The target was a polymerase beta nucleotidyltransferase domain-containing protein from Methanomassiliicoccales, possibly just one domain of it: MALAIRSNENVSRLADAVLPLVSKYHIEKVWLFGSRARGTEHESSDFDVCILPSEQFSFSDYYYFEKELSEILNSEVHVMTRGALESEHDQFYNNVVRDEVLVYG

The starting binder was a nanobody of 116 residues: QLQLVESGGGLVQAGGSLRLSCTASGSVKTQGWFRQGPGKEREFVAYIKVGSGSTYYADSVKGRFTISRDNAKNTLYLQMNSLKSEDTAVYYCAAIGATGPGRMVWGKGTRVTVSS

Structure prediction before any mutation:
């Protein structure tokens, strides 16, 4: 399990892809979650991404970050903010926190 | 499922005005407009934060477009004045819901054509 997590290609792909974007779009931390974090994905599966934005992060930053990240990864990307995730500690929250892998910050 | 329904698009002459509407089916934290012109990538136009009422505009529309919201009707408006041919686009409403996973949700769009 630990070796599989450290060798997870999705983690390194996402880490490399976000590195040129995080300053541009005012992002402090990035996590991978979902099937690609668990290693249960199909080739065409989305990247499920959680971010901790800074105070400067805007609605347009959200859009352009998700779009550019999707282009770099050649995959659909679905972004949510840490604030939205933390606003409700339901089963979805538990699943994300169980599976998440910090990839930047 | 949060849904967004745009209306108010149409054909208008350059220099004219048009008001777009977008009604949300549930509570939103942030709501705004993007547009996609022929052969162009989708671009940001304007947004409003529902709680504070703060508004933000792309440089290309500042002074000509006004974003506003009727909270009782859960409806976003875009008042577009002094329209130019480069404003021709499909206009998409977008929002982040007040509950749920915090993802951006999109309407189907409403077409605006500015003729000279």
């Amino acid at each position: 399990m630990a070796l599989a997590i450290r060798s997870n290609e999705n983690v390194s792909r996402l880490a490399d892809a976000v590195l040129p974007l995080v300053s541009k779009y005012h992002i402090e931390k990035v996590w991978l979650f979902g099937s690609r974090a668990r290693g249960t994905e199909h080739e065409s599966s989305d990247f499920d991404v959680c971010i901790l934005p800074s105070e400067q992060f805007s609605f347009s930053d959200y859009y352009y970050f998700e779009k550019e990240l999707s282009e770099i990864l050649n995959s659909e990307v679905h972004v949510m903010t840490r604030g939205a995730l933390e606003s409700e500690h339901d089963q979805f929250y538990n699943n994300v926190v169980r599976d998440e892998v910090l990839v930047y910050g | 499922q949060l849904q967004l329904v745009e209306s108010g698009g149409g054909l208008v002459q350059a220099g004219g005005s048009l008001r777009l509407s977008c009604t949300a089916s549930g509570s939103v934290k942030t709501q705004g407009w993007f547009r996609q012109g022929p052969g162009k990538e989708r671009e940001f136009v304007a947004y409003i934060k529902v709680g504070s009422g703060s508004t933000y505009y792309a440089d290309s529309v500042k002074g000509r477009f006004t974003i506003s919201r009727d909270n009782a009707k859960n409806t976003l408006y875009l008042q577009m004045n002094s329209l130019k041919s480069e404003d021709t686009a499909v206009y998409y409403c977008a929002a982040i819901g007040a509950t749920g996973p915090g993802r951006m949700v999109w309407g189907k769009g409403t077409r605006v054509t500015v003729s000279s």

Everything said here about structures and binding comes from computational prediction, not from measurement. Residues are numbered sequentially along each chain, with no antibody scheme.

Let's look at the site. Its center was a helical, aromatic patch of the target: Phe59, Tyr62, Tyr63 and Tyr64. The nanobody covered it with Thr30, Phe34, Arg42, Phe44, Tyr47, Ala94, Ile96, Met104 and Trp106. To one side, the target offered a strand running from His78 to Met80, and then Ala84, Leu85 and Phe92. Each variant was made from the best design so far, which I'll call the reference, and compared with it.

## Variant 1: positions 47 and 103

We begin with tyrosine 47 to arginine and arginine 103 to valine, which gave a far poorer predicted binder. Tyr47 had rested against the target's Ser58 and Phe59, and Arg103 had hydrogen-bonded to its His78. The variant could not be placed reliably, so I can't say what became of either contact.

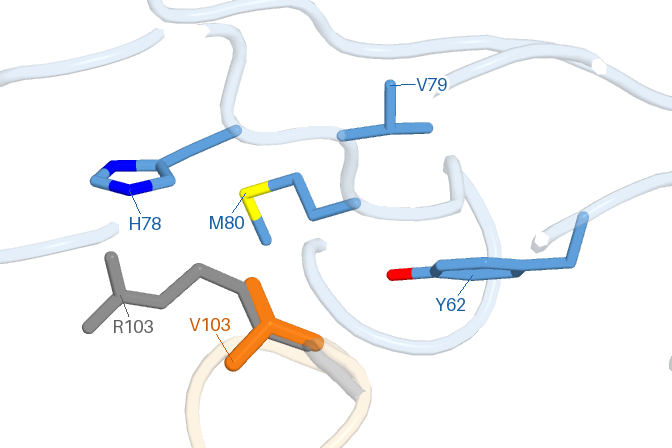
Arginine 103 to valine, with the old side chain gray, the new one orange, and the target's Tyr62, His78, Val79 and Met80 blue. Each close-up shows one of several predicted models, with close polar atoms joined by dashes; the text counts only contacts that most of the models share.

## Variant 2: positions 96 and 103

Isoleucine 96 to tyrosine, with arginine 103 to glycine, ranked lower. Tyr96 still met the target's Phe59 and Tyr62, but Gly103 gave up the contact with its His78. The backbone hydrogen bond from binder Gly102 to target Tyr62 also disappeared. Those losses may have contributed, though either mutation could have been responsible.

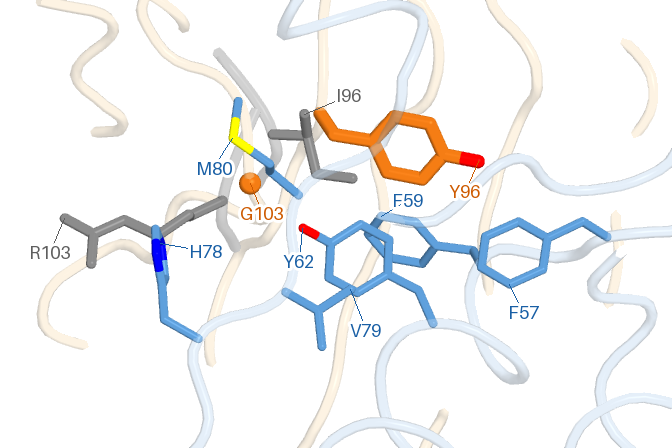
Isoleucine 96 to tyrosine and arginine 103 to glycine, near target Phe59, Tyr62 and His78.

## Variant 3: position 94

Alanine 94 to glycine, on its own, caused a large predicted loss. The alanine's methyl group had touched the target's Phe59, and without it no dependable complex emerged. Glycine may have left a cavity or loosened the nanobody's backbone.

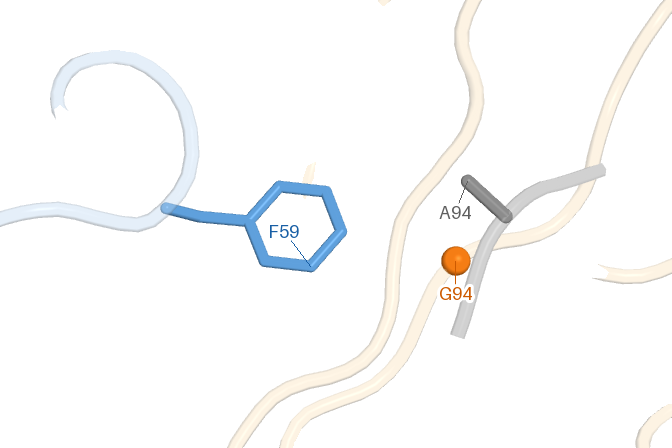
Alanine 94 to glycine, beside target Phe59.

## Variant 4: positions 47 and 104

With tyrosine 47 to glutamine and methionine 104 to isoleucine, predicted binding was reduced. Gln47 lost the target's Ser58 but stayed against Phe59 and hydrogen-bonded to its backbone. Ile104 kept methionine's aromatic partners. Notice that a new hydrogen bond did not ensure a gain; perhaps the new shapes fitted less well.

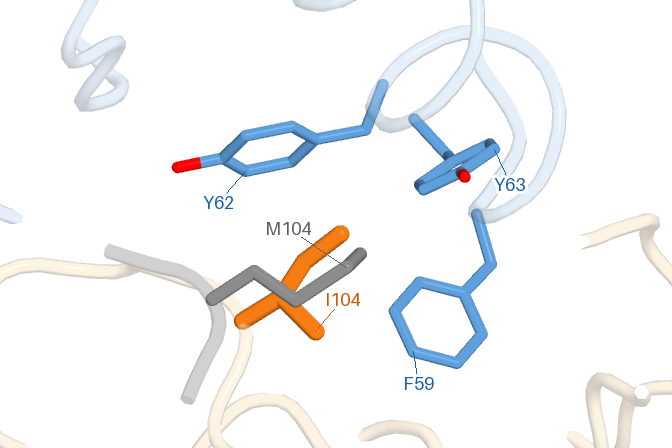
Methionine 104 to isoleucine, among target Phe59, Tyr62 and Tyr63.

## Variant 5: positions 98 and 102

Alanine 98 to glycine and glycine 102 to arginine made a better predicted binder, which became the reference. Position 98 had no stable contact before or after. Gly102 had offered a backbone hydrogen bond to the target's Tyr62. Arg102 instead lay across the target's Met80, Ala84, Leu85 and Phe92, hydrogen-bonded to the backbones of Ala84 and Glu88, and formed a salt bridge with Asp90.

Arginine's long stem and charged tip plausibly suited this hydrophobic patch with an acidic rim, although the two mutations were never separated.

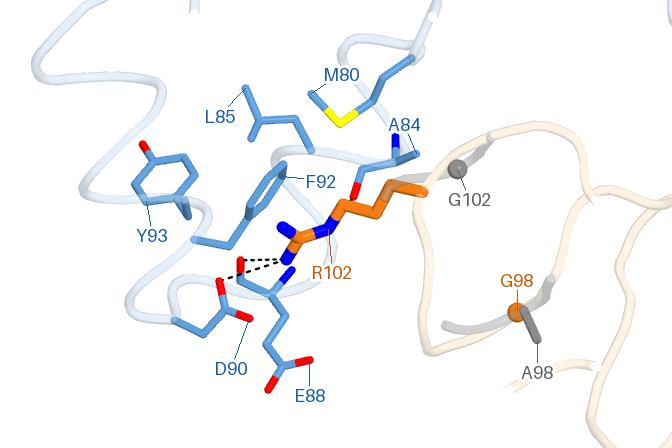
Glycine 102 to arginine and alanine 98 to glycine, with target Met80, Ala84, Asp90 and Phe92.

## Variant 6: positions 32 and 47

Next came glycine 32 to leucine with tyrosine 47 to leucine, and the pair ranked far lower. Both leucines pressed on the target's Phe59, which Gly32 had only grazed. Contacts shifted elsewhere too: the binder's Thr30 left that ring while its Phe44 joined it. The interface may have settled less favorably, but the contacts don't explain so large a drop.

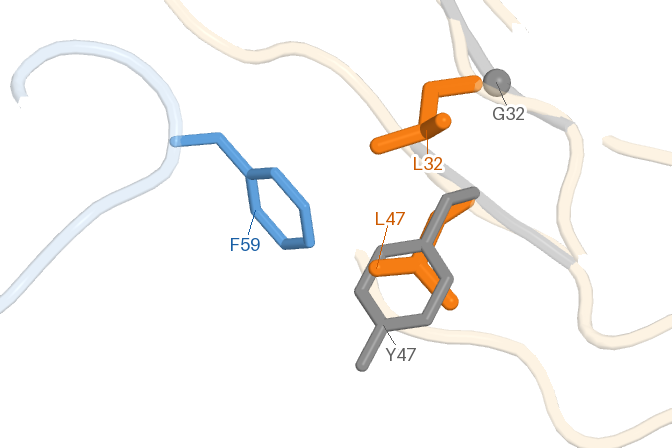
Tyrosine 47 to leucine and glycine 32 to leucine around target Phe59, with the old binder overlaid on the new pose.

## Variant 7: positions 96 and 102

Isoleucine 96 to methionine plus arginine 102 to phenylalanine was predicted to bind more weakly. Met96 kept the target's Phe59 and Tyr62. Phe102 retained much of the hydrophobic patch, but lost target Leu85, the hydrogen bonds and the salt bridge. That could account for the result, though an effect of Met96 can't be excluded.

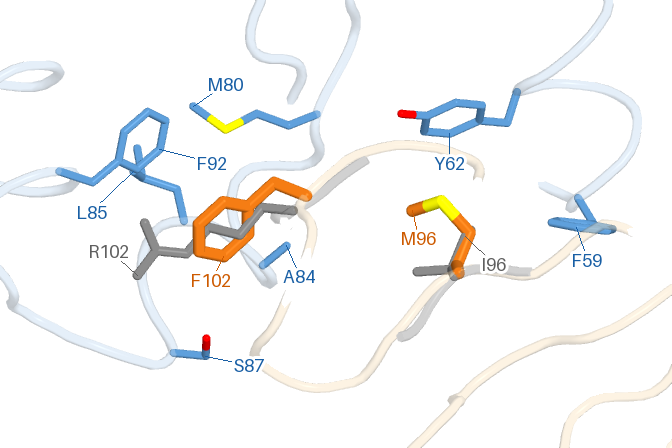
Arginine 102 to phenylalanine and isoleucine 96 to methionine, with target Phe59, Tyr62, Met80 and Phe92.

## Variant 8: positions 28 and 32

Valine 28 to alanine with glycine 32 to tryptophan improved predicted binding, and both mutations were carried forward. Neither residue at 28 held a lasting contact. Where Gly32 had hardly reached the target, Trp32 lay against Phe59 and Tyr62 and hydrogen-bonded to the Phe59 backbone.

Nearby, the binder's Tyr47 and Tyr56 picked up target Ser60, and its Lys49 reached Phe59 as its Phe34 let go. An indole offers a broad face and a hydrogen-bond donor, which may explain the gain, but Trp32 was not introduced alone.

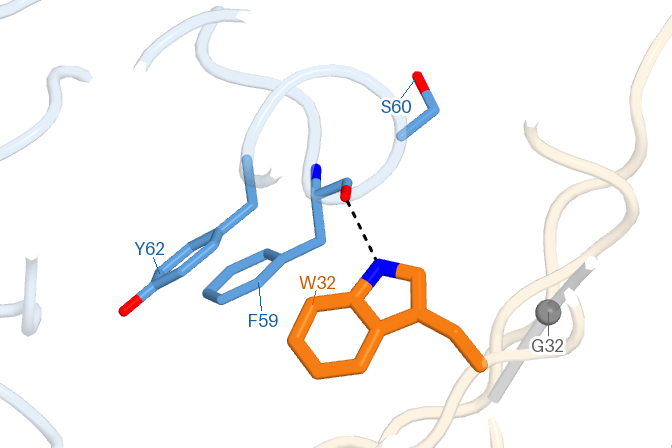
Glycine 32 to tryptophan, beside target Phe59, Ser60 and Tyr62.

## Variant 9: positions 47 and 96

On this new reference, tyrosine 47 to histidine and isoleucine 96 to tryptophan brought a large predicted loss. Tyr47 had covered the target's Phe59 and Ser60, and Ile96 its Tyr62. A smaller ring at 47 or crowding at 96 might have hurt, but there was no trustworthy arrangement to inspect.

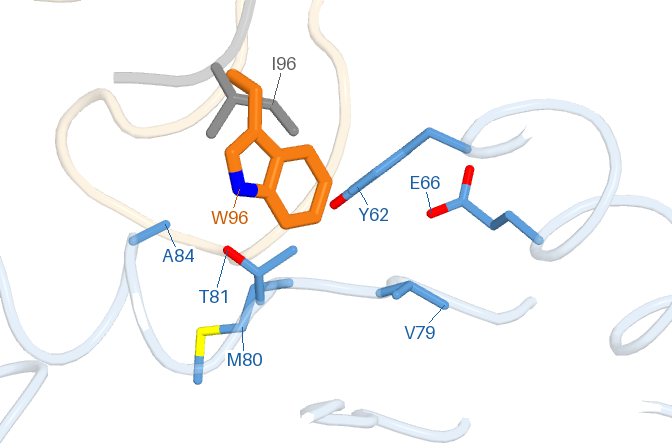
Isoleucine 96 to tryptophan, overlaid on the reference pose near target Tyr62, Val79 and Met80.

## Variant 10: position 51

Glycine 51 to serine left predicted binding essentially unchanged. Neither residue consistently touched the target, which fits that result. The reference kept its glycine.

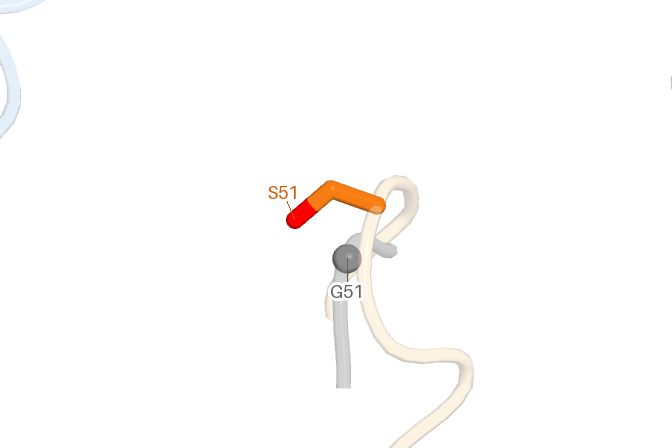
Glycine 51 to serine, with no target residue close enough to draw.

## Variant 11: position 102

Arginine 102 to phenylalanine, this time alone, ranked far lower. Arg102 had combined hydrophobic packing with hydrogen bonds to the target's backbone and a salt bridge to Asp90. Phenylalanine could supply only the packing, and the variant found no convincing placement. Evidently a plain aromatic ring was not enough here.

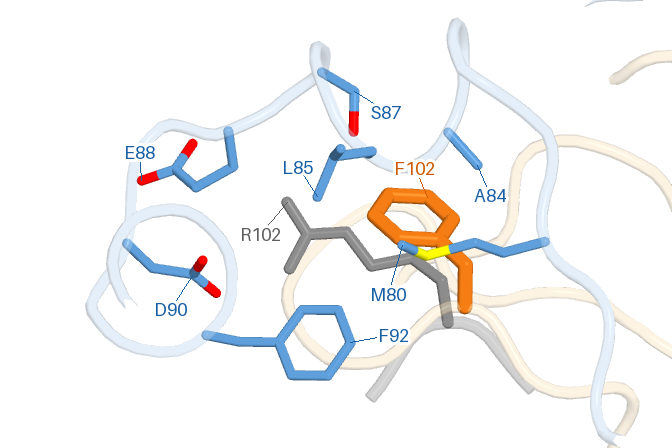
Arginine 102 to phenylalanine, overlaid on the reference pose by target Met80, Leu85, Asp90 and Phe92.

## Variant 12: position 100

Predicted binding fell sharply with glycine 100 to tyrosine. The Gly100 backbone had hydrogen-bonded to the target's Asp90, whereas the variant's contacts were uncertain. Glycine permits turns that other residues resist, so tyrosine may have distorted the loop or simply lacked room.

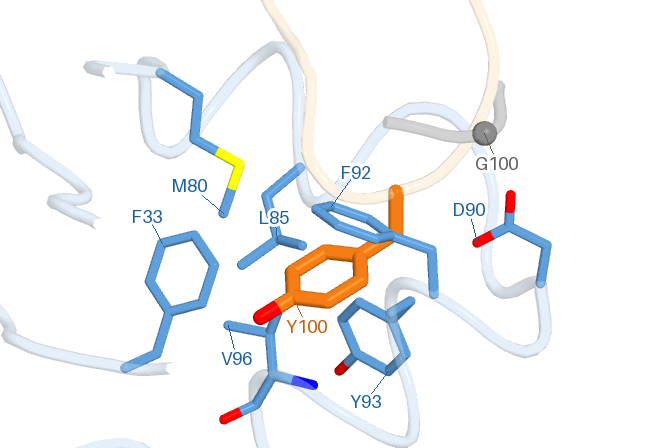
Glycine 100 to tyrosine, overlaid on the reference pose near target Leu85, Asp90 and Phe92.

## Variant 13: positions 99 and 104

Threonine 99 to lysine and methionine 104 to leucine produced a much poorer predicted binder. Thr99 had leaned on the target's Glu88, and Met104 on its Tyr62. You might expect lysine to suit that acidic neighborhood, yet no reliable complex was predicted, and the cause remained unresolved.

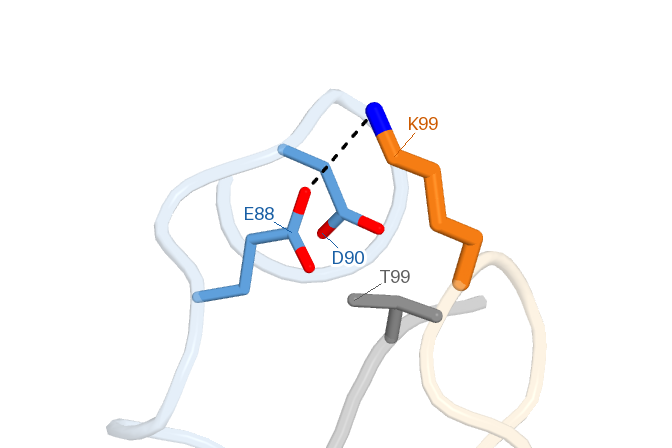
Threonine 99 to lysine, near target Glu88 and Asp90.

## Variant 14: positions 96 and 98

Isoleucine 96 to phenylalanine, paired with glycine 98 to asparagine, was predicted to bind far more weakly. In the reference, Ile96 touched target Tyr62, and the Gly98 backbone now hydrogen-bonded to target Ser87. Added bulk at either position could have disturbed the loop, though the modelled complex was too uncertain to tell.

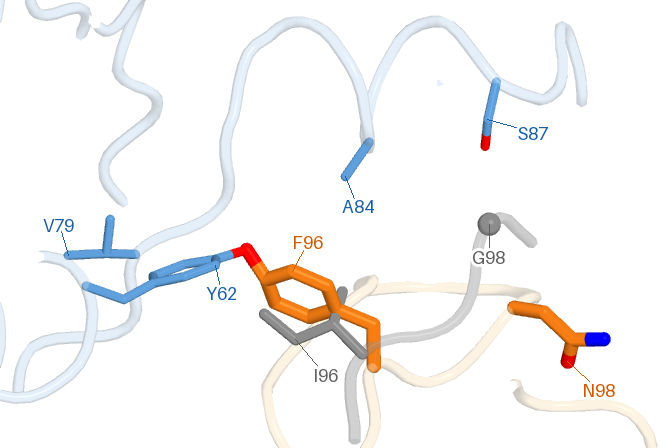
Isoleucine 96 to phenylalanine and glycine 98 to asparagine, with target Tyr62, Ala84 and Ser87.

## Variant 15: positions 32 and 96

Tryptophan 32 to tyrosine with isoleucine 96 to phenylalanine greatly reduced predicted binding. Both original residues had met the target's Tyr62, and Trp32 had also held Phe59. The new contacts could not be established, but apparently not every pair of rings suited this aromatic surface.

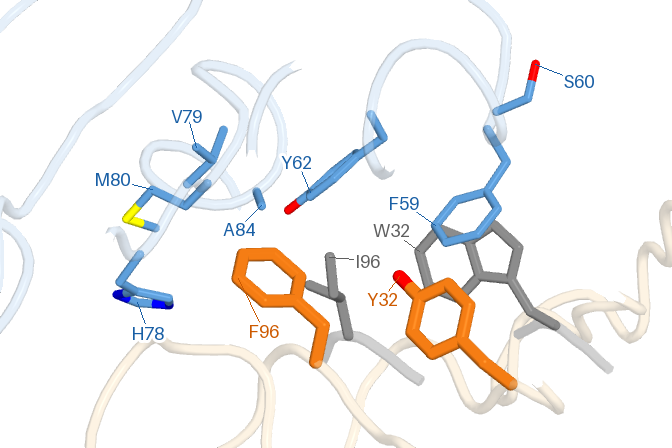
Tryptophan 32 to tyrosine and isoleucine 96 to phenylalanine, around target Phe59, Ser60 and Tyr62.

## Variant 16: positions 101 and 102

Proline 101 to leucine and arginine 102 to threonine ranked far below the reference. Pro101 had only brushed the target's Phe92, while Arg102 had spanned the patch around it. With no clear bound geometry, we can only suppose that threonine was too short, or that the loop missed proline's rigidity.

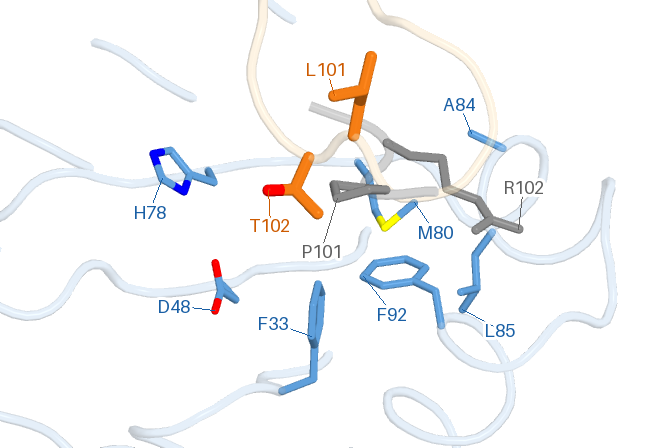
Proline 101 to leucine and arginine 102 to threonine, near target Met80, Leu85 and Phe92.

## Variant 17: position 102

Arginine 102 to tyrosine was a predicted gain and gave us a new reference. Tyr102 kept the packing against the target's Met80, Ala84, Leu85 and Phe92, without arginine's hydrogen bonds or salt bridge. The binder's Gly98, Thr99 and Gly100 also lost their contacts with target Ser87, Glu88 and Asp90. In exchange, binder Lys29 met Ala84 and hydrogen-bonded to Ser87, and binder Pro101 settled against Phe92.

So the salt bridge was dispensable. Yet phenylalanine, just a hydroxyl away, had fared far worse in the same background. A polar tip may suit this patch, but the hydroxyl showed no hydrogen bond to the target, and the contacts leave the difference unexplained.

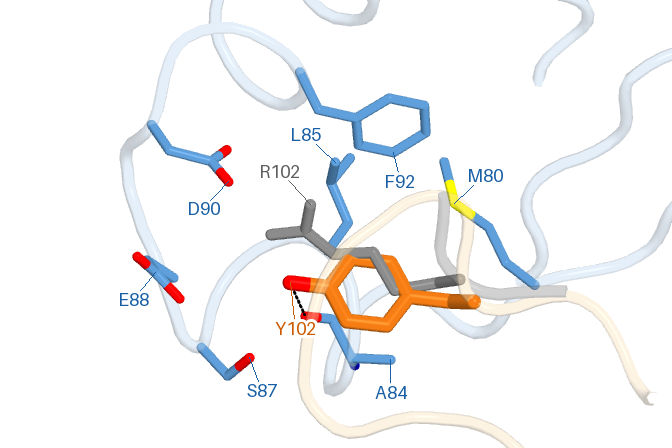
Arginine 102 to tyrosine, with target Met80, Ala84, Leu85, Asp90 and Phe92.

## Variant 18: positions 96 and 104

Isoleucine 96 to glycine together with methionine 104 to threonine led to a large predicted loss. Both original side chains had lain against the target's Tyr62, and Met104 against Tyr63 as well. The variant had no well-defined position on the target, plausibly because too much hydrophobic surface had been removed.

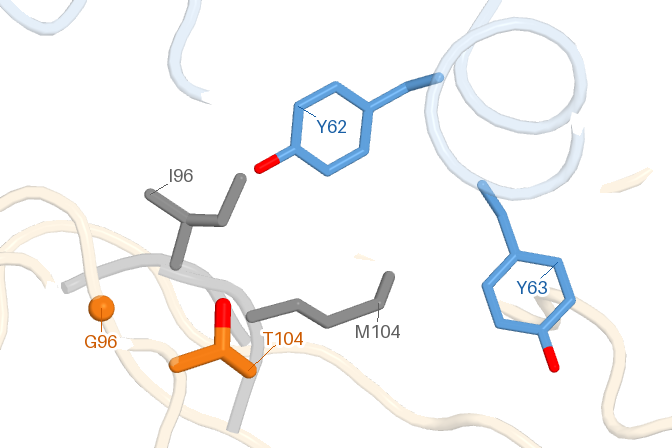
Isoleucine 96 to glycine and methionine 104 to threonine, beside target Tyr62 and Tyr63.

## The resulting design and what the predictions favored

The best design overall was variant 17, which ranked far higher than the start. It carried valine 28 to alanine, glycine 32 to tryptophan, alanine 98 to glycine and, by way of arginine, glycine 102 to tyrosine.

Here is its sequence: QLQLVESGGGLVQAGGSLRLSCTASGSAKTQWWFRQGPGKEREFVAYIKVGSGSTYYADSVKGRFTISRDNAKNTLYLQMNSLKSEDTAVYYCAAIGGTGPYRMVWGKGTRVTVSS

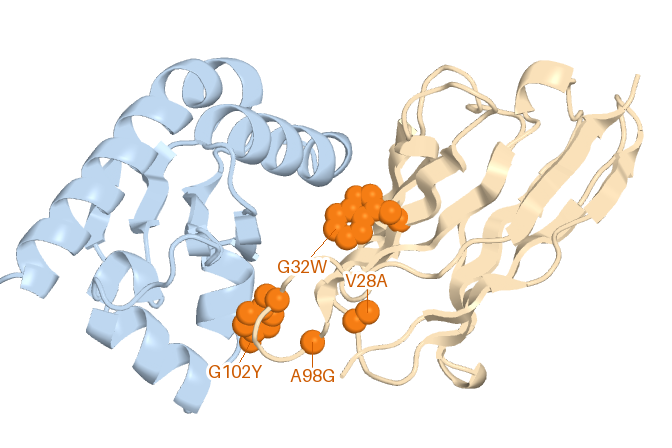
The whole final complex, with the target pale blue, the binder pale orange, and side chains that differ from the start as orange spheres.

So what did this target want? The final interface was confidently predicted, and it favored broad aromatic and hydrophobic coverage of the target's Phe59, Tyr62, Tyr63 and Tyr64. The binder supplied rings at Trp32, Phe34, Phe44, Tyr47 and Trp106, with aliphatic side chains at Ile96 and Met104. For the target's second patch, around Met80 and Phe92, the predictions favored a large residue with a polar tip at binder position 102, tyrosine ahead of arginine. At the edges, binder Lys29 and Arg103 met target Ser87 and His78.

The clearest things to avoid in the binder, each tested alone, were glycine at 94, tyrosine at 100 and phenylalanine at 102. Every replacement of Tyr47, Ile96, Arg103 or Met104 also ranked lower, though always alongside another mutation. On balance, the predictions favored keeping that existing core and reaching more of the target from positions 32 and 102, with side chains that combined ample packing surface and a polar group.